User: The target is a PqqD family protein from Megasphaera elsdenii.

Target sequence: MNIVYKWMSSKKPIQLVIKCRKEGDFSIVYGKTLEICYLNKTSGLVLSLCNGKNSIADIRNYMLAHFEVEASELEDDLVNIIRDLQWKQMVVLEE

Starting minibinder: REEEEEYLFSIAKSIILSIAVNEDLEDLIEKIKEELKKRGLKDSQYEFAQRIVRAILRLIYDV

Backbone model:
Amino acid sequence: MNIVYKWMSSKKPIQLVIKCRKEGDFSIVYGKTLEICYLNKTSGLVLSLCNGKNSIADIRNYMLAHFEVEASELEDDLVNIIRDLQWKQMVVLEE
Amino acid sequence: REEEEEYLFSIAKSIILSIAVNEDLEDLIEKIKEELKKRGLKDSQYEFAQRIVRAILRLIYDV
Repeated sequence: MNIVYKWMSSKKPIQLVIKCRKEGDFSIVYGKTLEICYLNKTSGLVLSLCNGKNSIADIRNYMLAHFEVEASELEDDLVNIIRDLQWKQMVVLEE
Repeated sequence: REEEEEYLFSIAKSIILSIAVNEDLEDLIEKIKEELKKRGLKDSQYEFAQRIVRAILRLIYDV
């Protein structure tokens, strides 16, 4: 298990998106920074689940139920995706 | 994989921001296409970059 994932898994991300344009295999998003950003399909899905009610563990379990992916690989991907979304100021993590 | 998509996005965004100032949408699209052609992209890259341009413009113009 990814150690950062373990620490992060109980946090509940909340999206900060003002506008989103979904193009099937990617999304173009506009957030509080007033910056236009590109999200691949997986990052866009994760962002769509960031409603303040789902923990990162809940998001992991949702994705394991809907996609054929190894849990350890998904945990690594989720850490990277959430960190990227935080850097782009598209999410904030709540306790 | 994602590095190429983000590279194409950065090109599309840079072109749009450099020329998207109070212009008619049709004129803007044509200028963006001409600037994209200058980048020496493969046909598949050019097509994907055009999809990105359209998505950005629709977001900006709310259409």

Model: All structures and outcomes here are model predictions, untested by experiment.

User: The first variant makes Glu2→Ala, Glu6→Val, Phe9→Gln and Arg51→Lys in the binder. Glu2 has no steady contact, Glu6 grazes target Tyr38, and Phe9 lies against target Ile28, Ile36, Cys37 and Tyr38. Arg51 salt-bridges target Asp25, hydrogen-bonds the Glu23 backbone and leans on Phe26. Is binding better or worse?

Model: Far worse by prediction, so the starting design remains the current lead. No reliable complex emerges. Putting polar glutamine on a hydrophobic patch may be costly, but the four replacements cannot be separated.

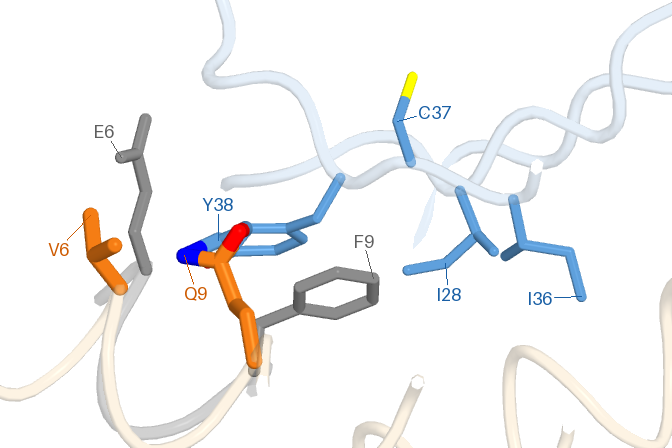
Phe9→Gln and Glu6→Val, with old side chains gray, new ones orange, and target Ile28, Ile36, Cys37 and Tyr38 blue. Only one of the repeated predictions is pictured each time, with dashes for its possible hydrogen bonds; the text counts only contacts that most of the models share.

User: Might Glu2→Asn, Glu6→Gln and Ile60→Leu bind more poorly? The glutamates sit in helix 1, while Ile60, in helix 3, touches target Ile36.

Model: No, predicted binding improves, and this becomes the current lead. Gln6 rests on target Tyr38 and hydrogen-bonds its backbone, a plausible source of the gain. Asn2 only brushes the target, and Leu60 keeps the Ile36 contact.

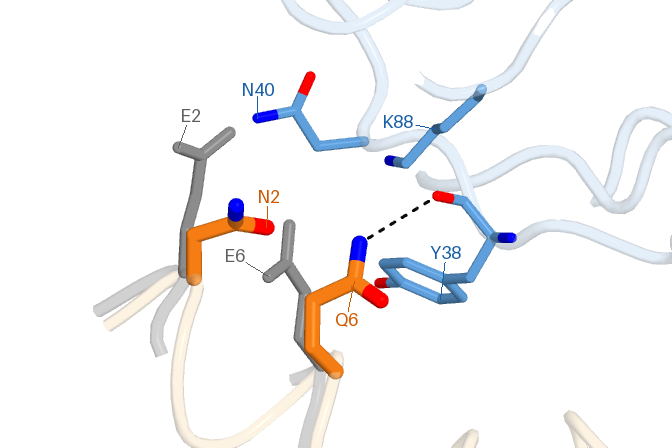
Glu6→Gln and Glu2→Asn with target Tyr38, Asn40 and Lys88.

User: Ile32 in helix 2 has no steady contact, and Arg58 presses against target Arg21. Give me a call on Ile32→Thr with Arg58→Met: keep, cut or indifferent?

Model: Keep both; modelled binding improves greatly. Met58 still touches Arg21 but is uncharged, probably relieving repulsion between the two arginines. Thr32 stays off the interface.

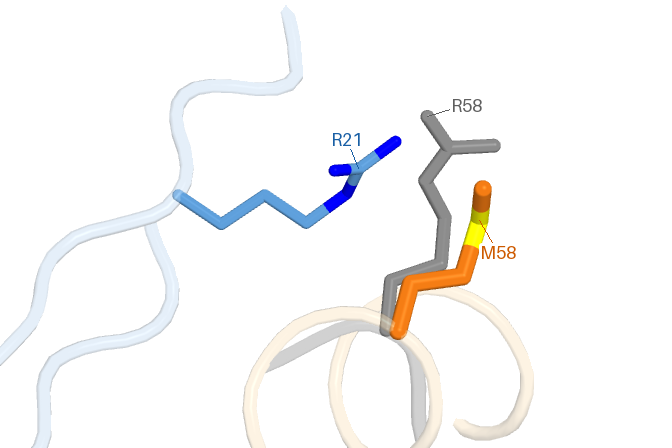
Arg58→Met beside target Arg21.

User: Are Lys13→His, Ala55→Asn and Leu60→Trp bad news? Lys13 salt-bridges target Glu35 and hydrogen-bonds the backbone of Ile36, which Leu60 also touches. Ala55 sits against target Glu23 and Phe26.

Model: Yes, very bad news for predicted binding. Asn55 adds hydrogen bonds to target Arg21 and Glu23, and Trp60 still meets Ile36, but His13 loses both of lysine's bonds. Shorter and mostly neutral, histidine probably suits this site poorly.

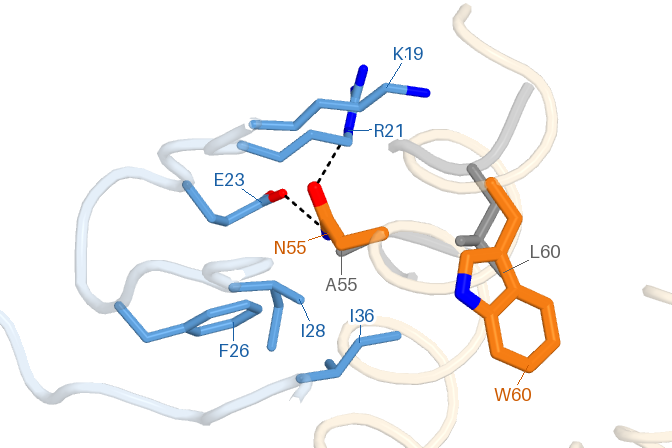
Ala55→Asn and Leu60→Trp with target Arg21, Glu23, Phe26 and Ile36.

User: Glu5 hydrogen-bonds target Tyr38, and Phe48 lies against target Phe26 and Tyr38. Would Glu5→Tyr with Phe48→Met compromise the hold?

Model: Yes, a weaker hold is expected. Tyr5 touches Tyr38 without the hydrogen bond, and Met48 only skims target Asp25 and Phe26. Either could loosen the grip around Tyr38.

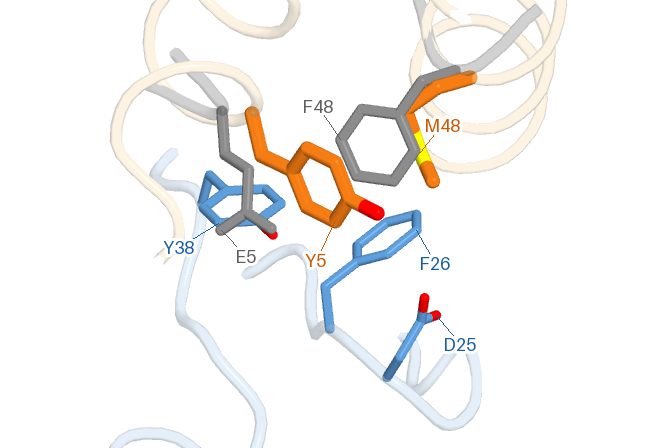
Phe48→Met and Glu5→Tyr with target Asp25, Phe26 and Tyr38.

User: Tell me whether Glu5→Gln, Phe48→Met, Val53→Gly and Leu59→Phe leave binding better or worse. Val53 has no steady contact. Leu59 nestles among target Lys19, Cys20, Arg21, Ile28 and Tyr30, its backbone hydrogen-bonded to Lys19.

Model: Much worse, as computed. Gln5 keeps the hydrogen bond and Phe59 additionally reaches target Val29 and Ile36, but Met48 hardly engages, and binder Ile56 loses target Ile28 and Ile36. The bulky ring may displace Ile56, or glycine may destabilize helix 3.

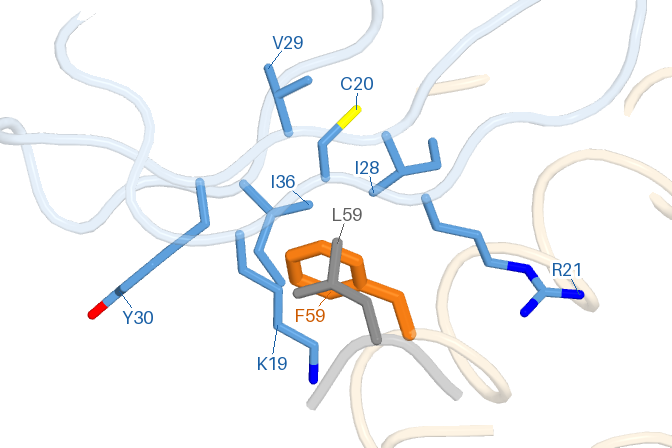
Leu59→Phe among target Lys19, Arg21, Ile28, Val29, Tyr30 and Ile36.

User: Might Asn22→Gly with Val63→Met bind more poorly? Asn22 is in a loop off the interface, and terminal Val63 grazes target Arg21.

Model: No, it is predicted to bind better, and both join the current lead. Gly22 makes no steady contact, Met63 still only grazes Arg21, and binder Ile56 loses target Ile36, so the contacts do not explain the gain.

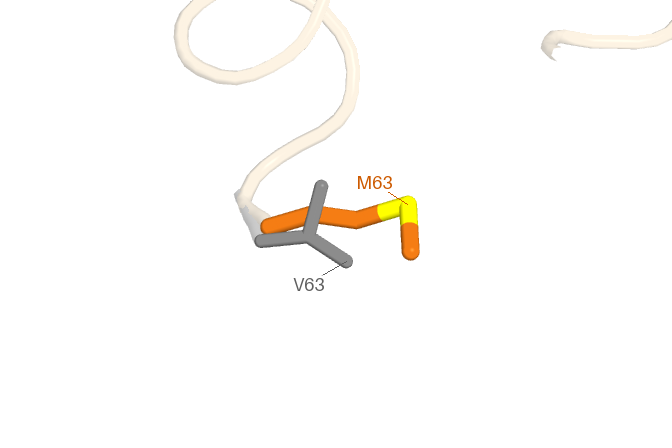
Val63→Met, with no target residue near enough to draw.

User: Keep, cut or indifferent on Ser18→Lys with Phe48→Met? Ser18 is off the interface, while Phe48 still touches target Phe26 and Tyr38.

Model: Indifferent; predicted binding is about flat, and the current lead stays. Met48 retains both aromatic partners here, suggesting methionine can stand in for the ring. Binder Lys13 loses its hydrogen bond to target Ile36.

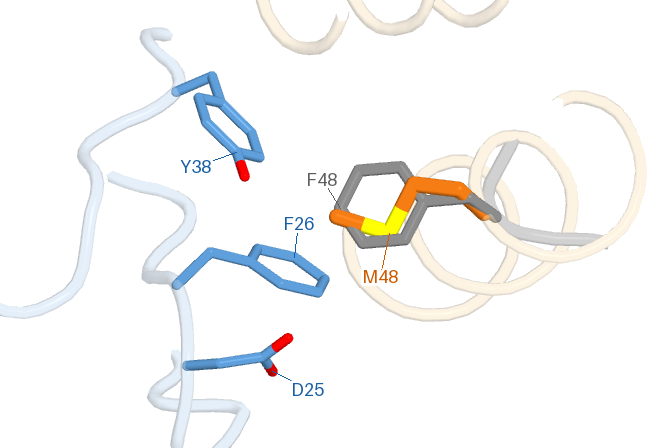
Phe48→Met with target Asp25, Phe26 and Tyr38.

User: Are Arg51→Tyr, Ile56→Val and Leu59→Gln bad news? Arg51 pairs with target Asp25, and Ile56 and Leu59 both cover target Ile28.

Model: Yes, expected binding falls sharply, with no dependable bound arrangement. Likely reasons are that tyrosine cannot form the salt bridge and the other two replacements offer less hydrophobic surface.

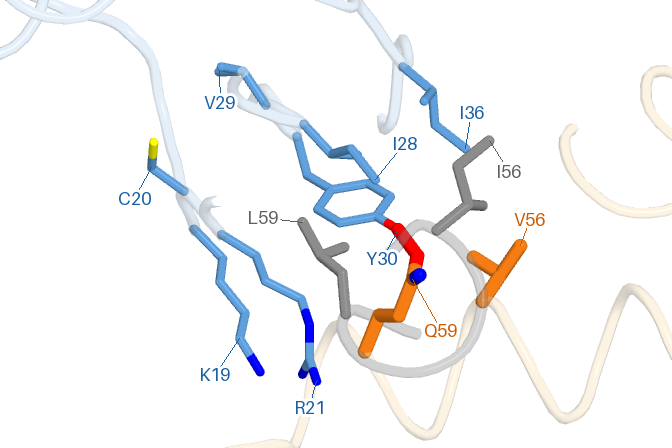
Leu59→Gln and Ile56→Val with target Lys19, Arg21, Ile28, Tyr30 and Ile36.

User: Would Ser14→Arg, Val53→Gly and Met58→Lys compromise the hold? Only Met58 has a steady contact, with target Arg21.

Model: Unlikely; the modelled hold is about the same, and the current lead stays. Lys58 puts positive charge beside Arg21, and binder Leu59 and Asp62 lose their bonds to target Lys19. A new contact between binder Met63 and target Tyr30 may compensate.

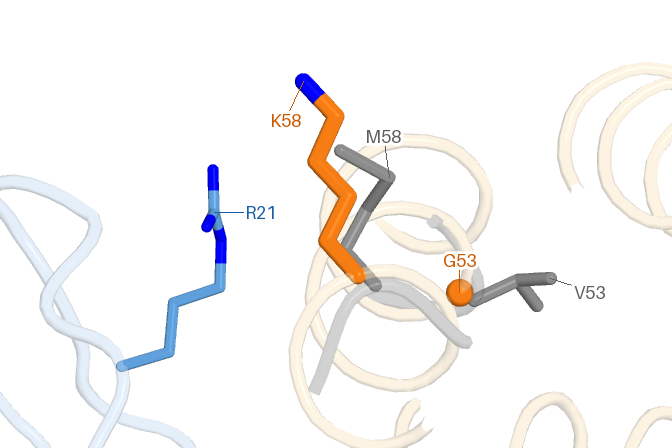
Met58→Lys and Val53→Gly with target Arg21.

User: Is binding better or worse with Val21→Pro and Phe48→Met? Binder Val21 is a loop residue without steady contacts, and Phe48 meets target Phe26 and Tyr38.

Model: Worse, by prediction. Met48 keeps both partners and Pro21 gains none, but binder Lys13 and Leu59 lose their hydrogen bonds, and Leu59 leaves target Tyr30. Rigid proline may reshape the loop and shift the helices.

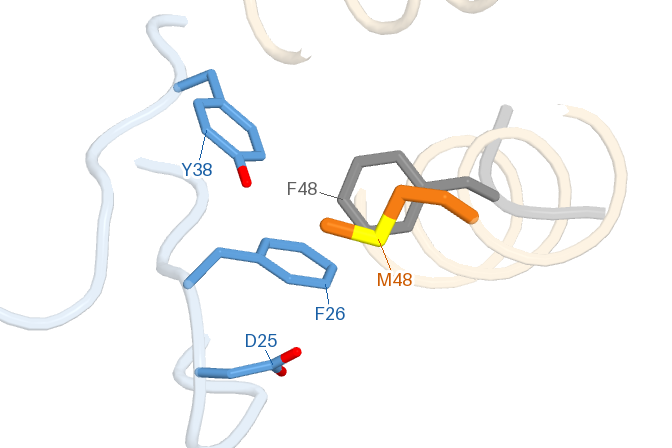
Phe48→Met beside target Asp25, Phe26 and Tyr38.

User: Might Phe9→Leu with Ile56→Leu bind more poorly? Both original residues touch target Ile28, and Phe9 also spans Ile36, Cys37 and Tyr38.

Model: Yes, far poorer binding is expected, and the binder cannot be confidently placed. Both replacements are hydrophobic, so size and shape probably matter at one or both positions.

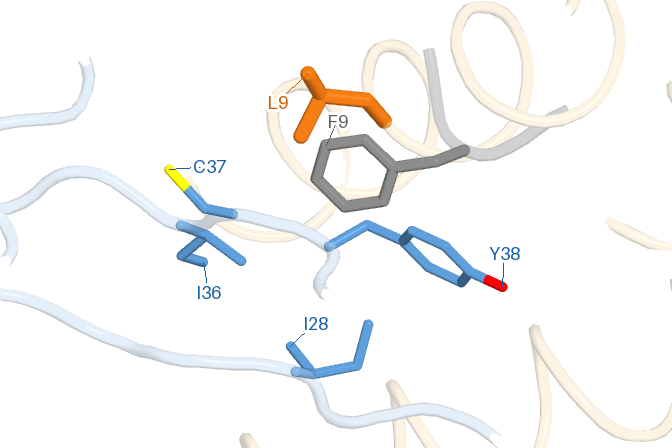
Phe9→Leu, overlaid on the earlier design's pose, with target Ile28, Ile36, Cys37 and Tyr38.

User: Give me a call on Arg1→Met, Ile56→Phe, Met58→Glu and Leu60→Tyr. Arg1 brushes target Asn40, and the others touch target Ile28, Arg21 and Ile36, respectively.

Model: Cut; computed binding worsens greatly. Glu58 salt-bridges Arg21 but also approaches the target's negative Glu23. Phe56 trades Ile28 for Ile36, which Tyr60 scarcely touches, and Met1 has no steady partner. The larger rings may fit poorly between the helix and the target's strands.

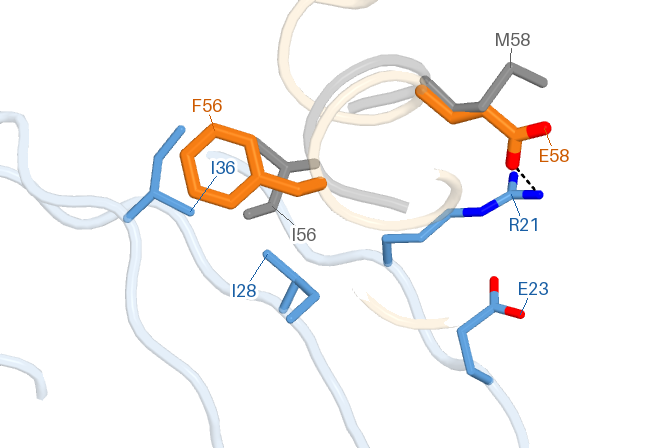
Ile56→Phe and Met58→Glu with target Arg21, Glu23, Ile28 and Ile36.

User: Are Glu5→Gln, Gln6→Glu, Phe48→Tyr and Leu59→Val bad news? The first three positions engage target Tyr38, and Leu59 reaches from target Lys19 to Tyr30.

Model: Yes, predicted binding drops. Gln5 and Tyr48 both hydrogen-bond Tyr38, but Glu6 loses the bond to its backbone, and the shorter Val59 lets go of target Lys19 and Cys20. Those losses probably outweigh the added bond.

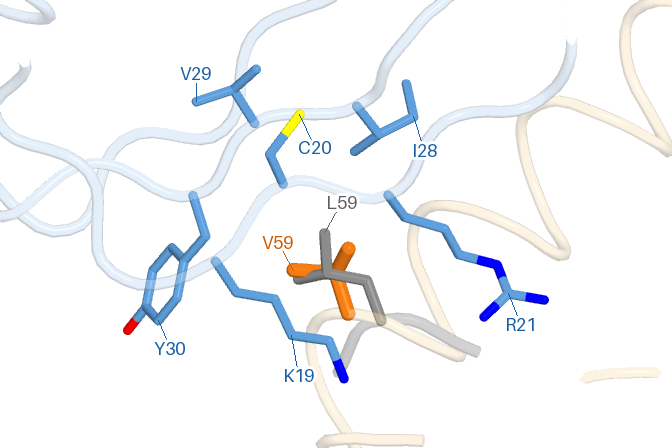
Leu59→Val with target Lys19, Cys20, Arg21, Ile28 and Tyr30.

User: Ile56 rests on target Ile28, and Asp62 salt-bridges target Lys19. Would Ile56→Arg with Asp62→Ser compromise the hold?

Model: Yes, severely in the prediction, which yields no trustworthy complex. Arginine would plausibly bury a charge against hydrophobic surface, and serine cannot sustain the salt bridge.

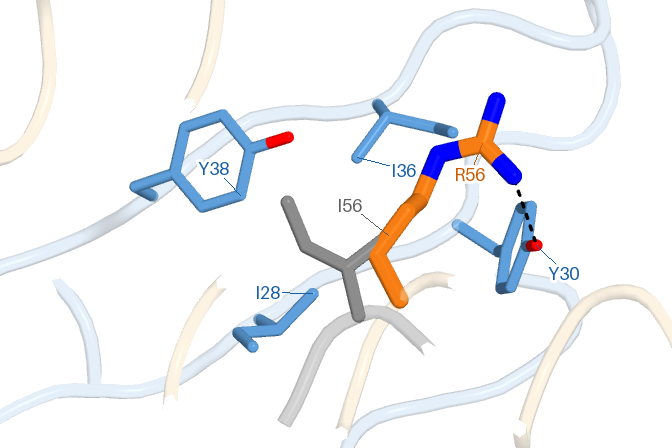
Ile56→Arg with target Ile28, Tyr30, Ile36 and Tyr38.

User: Tell me whether Ile19→Phe, Asp24→Ser, Glu47→Ala and Phe48→Met leave binding better or worse. Of these binder residues, only Phe48 has steady contacts, with target Phe26 and Tyr38.

Model: Better, as modelled, and all four enter the current lead. Met48 keeps the same partners and the others gain none, leaving the improvement unexplained by contacts. Given its mixed showing in earlier variants, Met48 cannot take the credit.

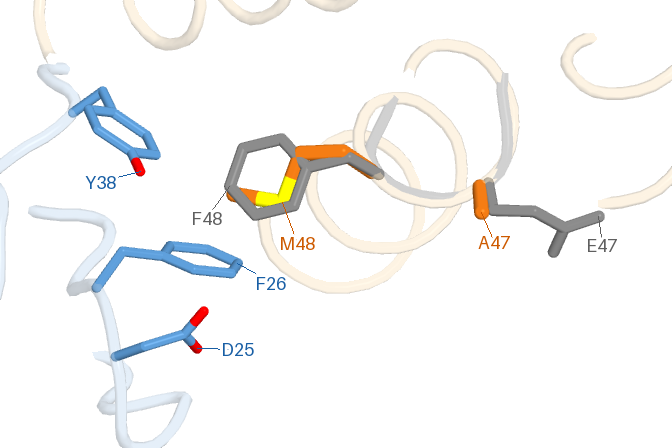
Phe48→Met and Glu47→Ala with target Asp25, Phe26 and Tyr38.

User: Might Ser18→Lys, Glu26→Asp and Met58→Lys bind more poorly? Binder Ser18 and Glu26 are off the interface, and Met58 lies against target Arg21.

Model: Yes, poorer binding is expected. Lys18 and Asp26 stay uninvolved, Lys58 brings like charge to Arg21, and binder Leu59 again loses its bond to target Lys19. Repulsion is plausible, though the earlier Lys58 variant comes out level, so its cost may depend on context.

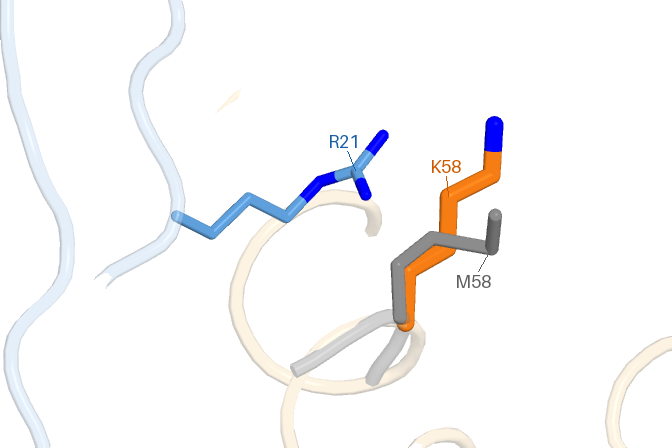
Met58→Lys beside target Arg21.

User: Keep, cut or indifferent on Glu5→Thr, Lys13→Glu, Arg51→Ala and Ala55→Gly? The first three bond to target Tyr38, Glu35 and Asp25, respectively, and Ala55 touches target Glu23 and Phe26.

Model: Cut; predicted binding is far weaker, with no reliable placement. Both salt bridges would disappear, and Glu13 could repel Glu35, though no single cause is isolated.

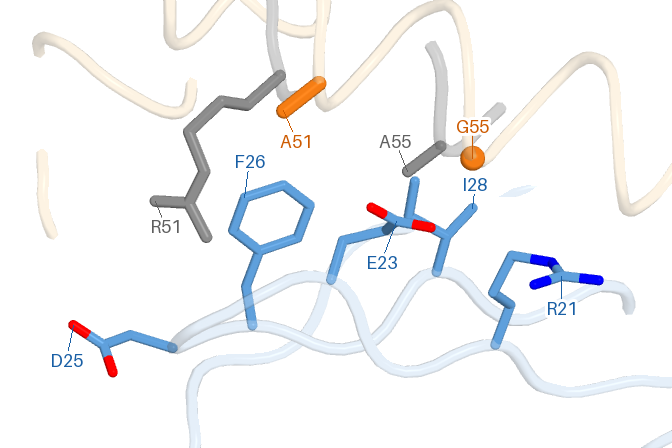
Ala55→Gly and Arg51→Ala with target Arg21, Glu23, Asp25, Phe26 and Ile28.

User: Is Arg51→His with Leu60→Ile bad news? Arg51 engages target Glu23, Asp25 and Phe26, and Leu60 touches target Ile36.

Model: Yes, a large loss of binding is predicted. Ile60 keeps its contact, and His51 hydrogen-bonds Glu23 and touches Phe26, but the Asp25 salt bridge is gone. Losing arginine's reach and charge is the likelier cause.

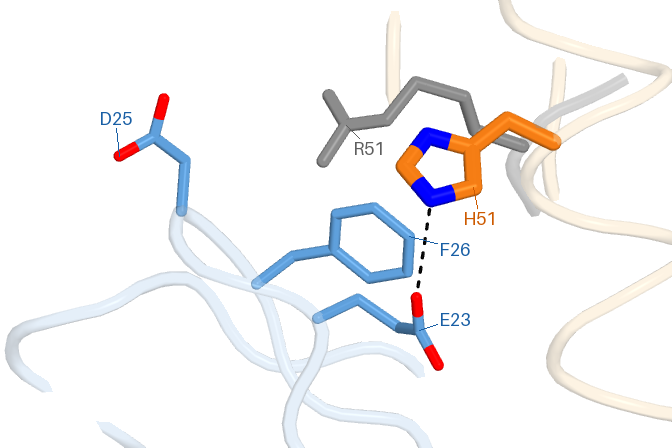
Arg51→His with target Glu23, Asp25 and Phe26.

User: Which design is best overall, and what does this target want?

Model: The best carries Glu2→Asn, Glu6→Gln, Ile19→Phe, Asn22→Gly, Asp24→Ser, Ile32→Thr, Glu47→Ala, Phe48→Met, Arg58→Met, Ile60→Leu and Val63→Met. It has a confidently modelled interface and is predicted to bind far better than the start.

Final sequence: RNEEEQYLFSIAKSIILSFAVGESLEDLIEKTKEELKKRGLKDSQYAMAQRIVRAILMLLYDM

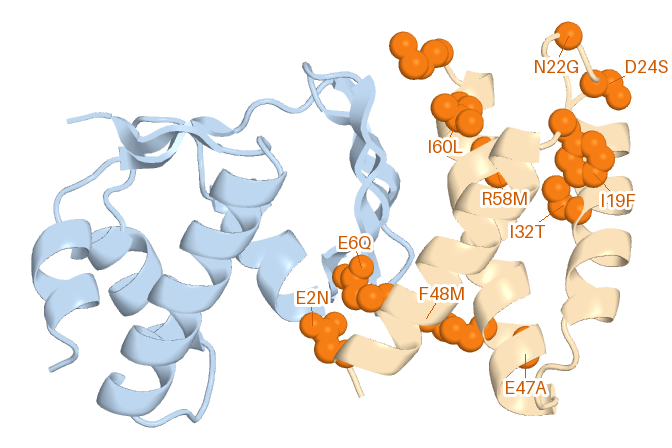
The final complex, with the target pale blue, the binder pale orange and side chains differing from the start as orange spheres.

The predictions favor a closely fitted hydrophobic face on helices 1 and 3, covering target Phe26, Ile28, Tyr30, Ile36 and Tyr38. On the binder, that means aromatic Phe9, aliphatic Ile52, Ile56, Leu59 and Leu60, small Ala55, and methionine or phenylalanine at 48. Around this face they favor long positive side chains, Lys13 for target Glu35 and Arg51 for target Asp25, along with hydrogen-bond partners for target Tyr38 at 5 and 6, and neutral Met58 beside target Arg21.

Because the replacements come in groups, each preference is an inference. The predictions argue against removing the positive charges at 13 and 51, putting polar side chains at 9, 56 or 59, and crowding 56, 59 or 60 with aromatic rings.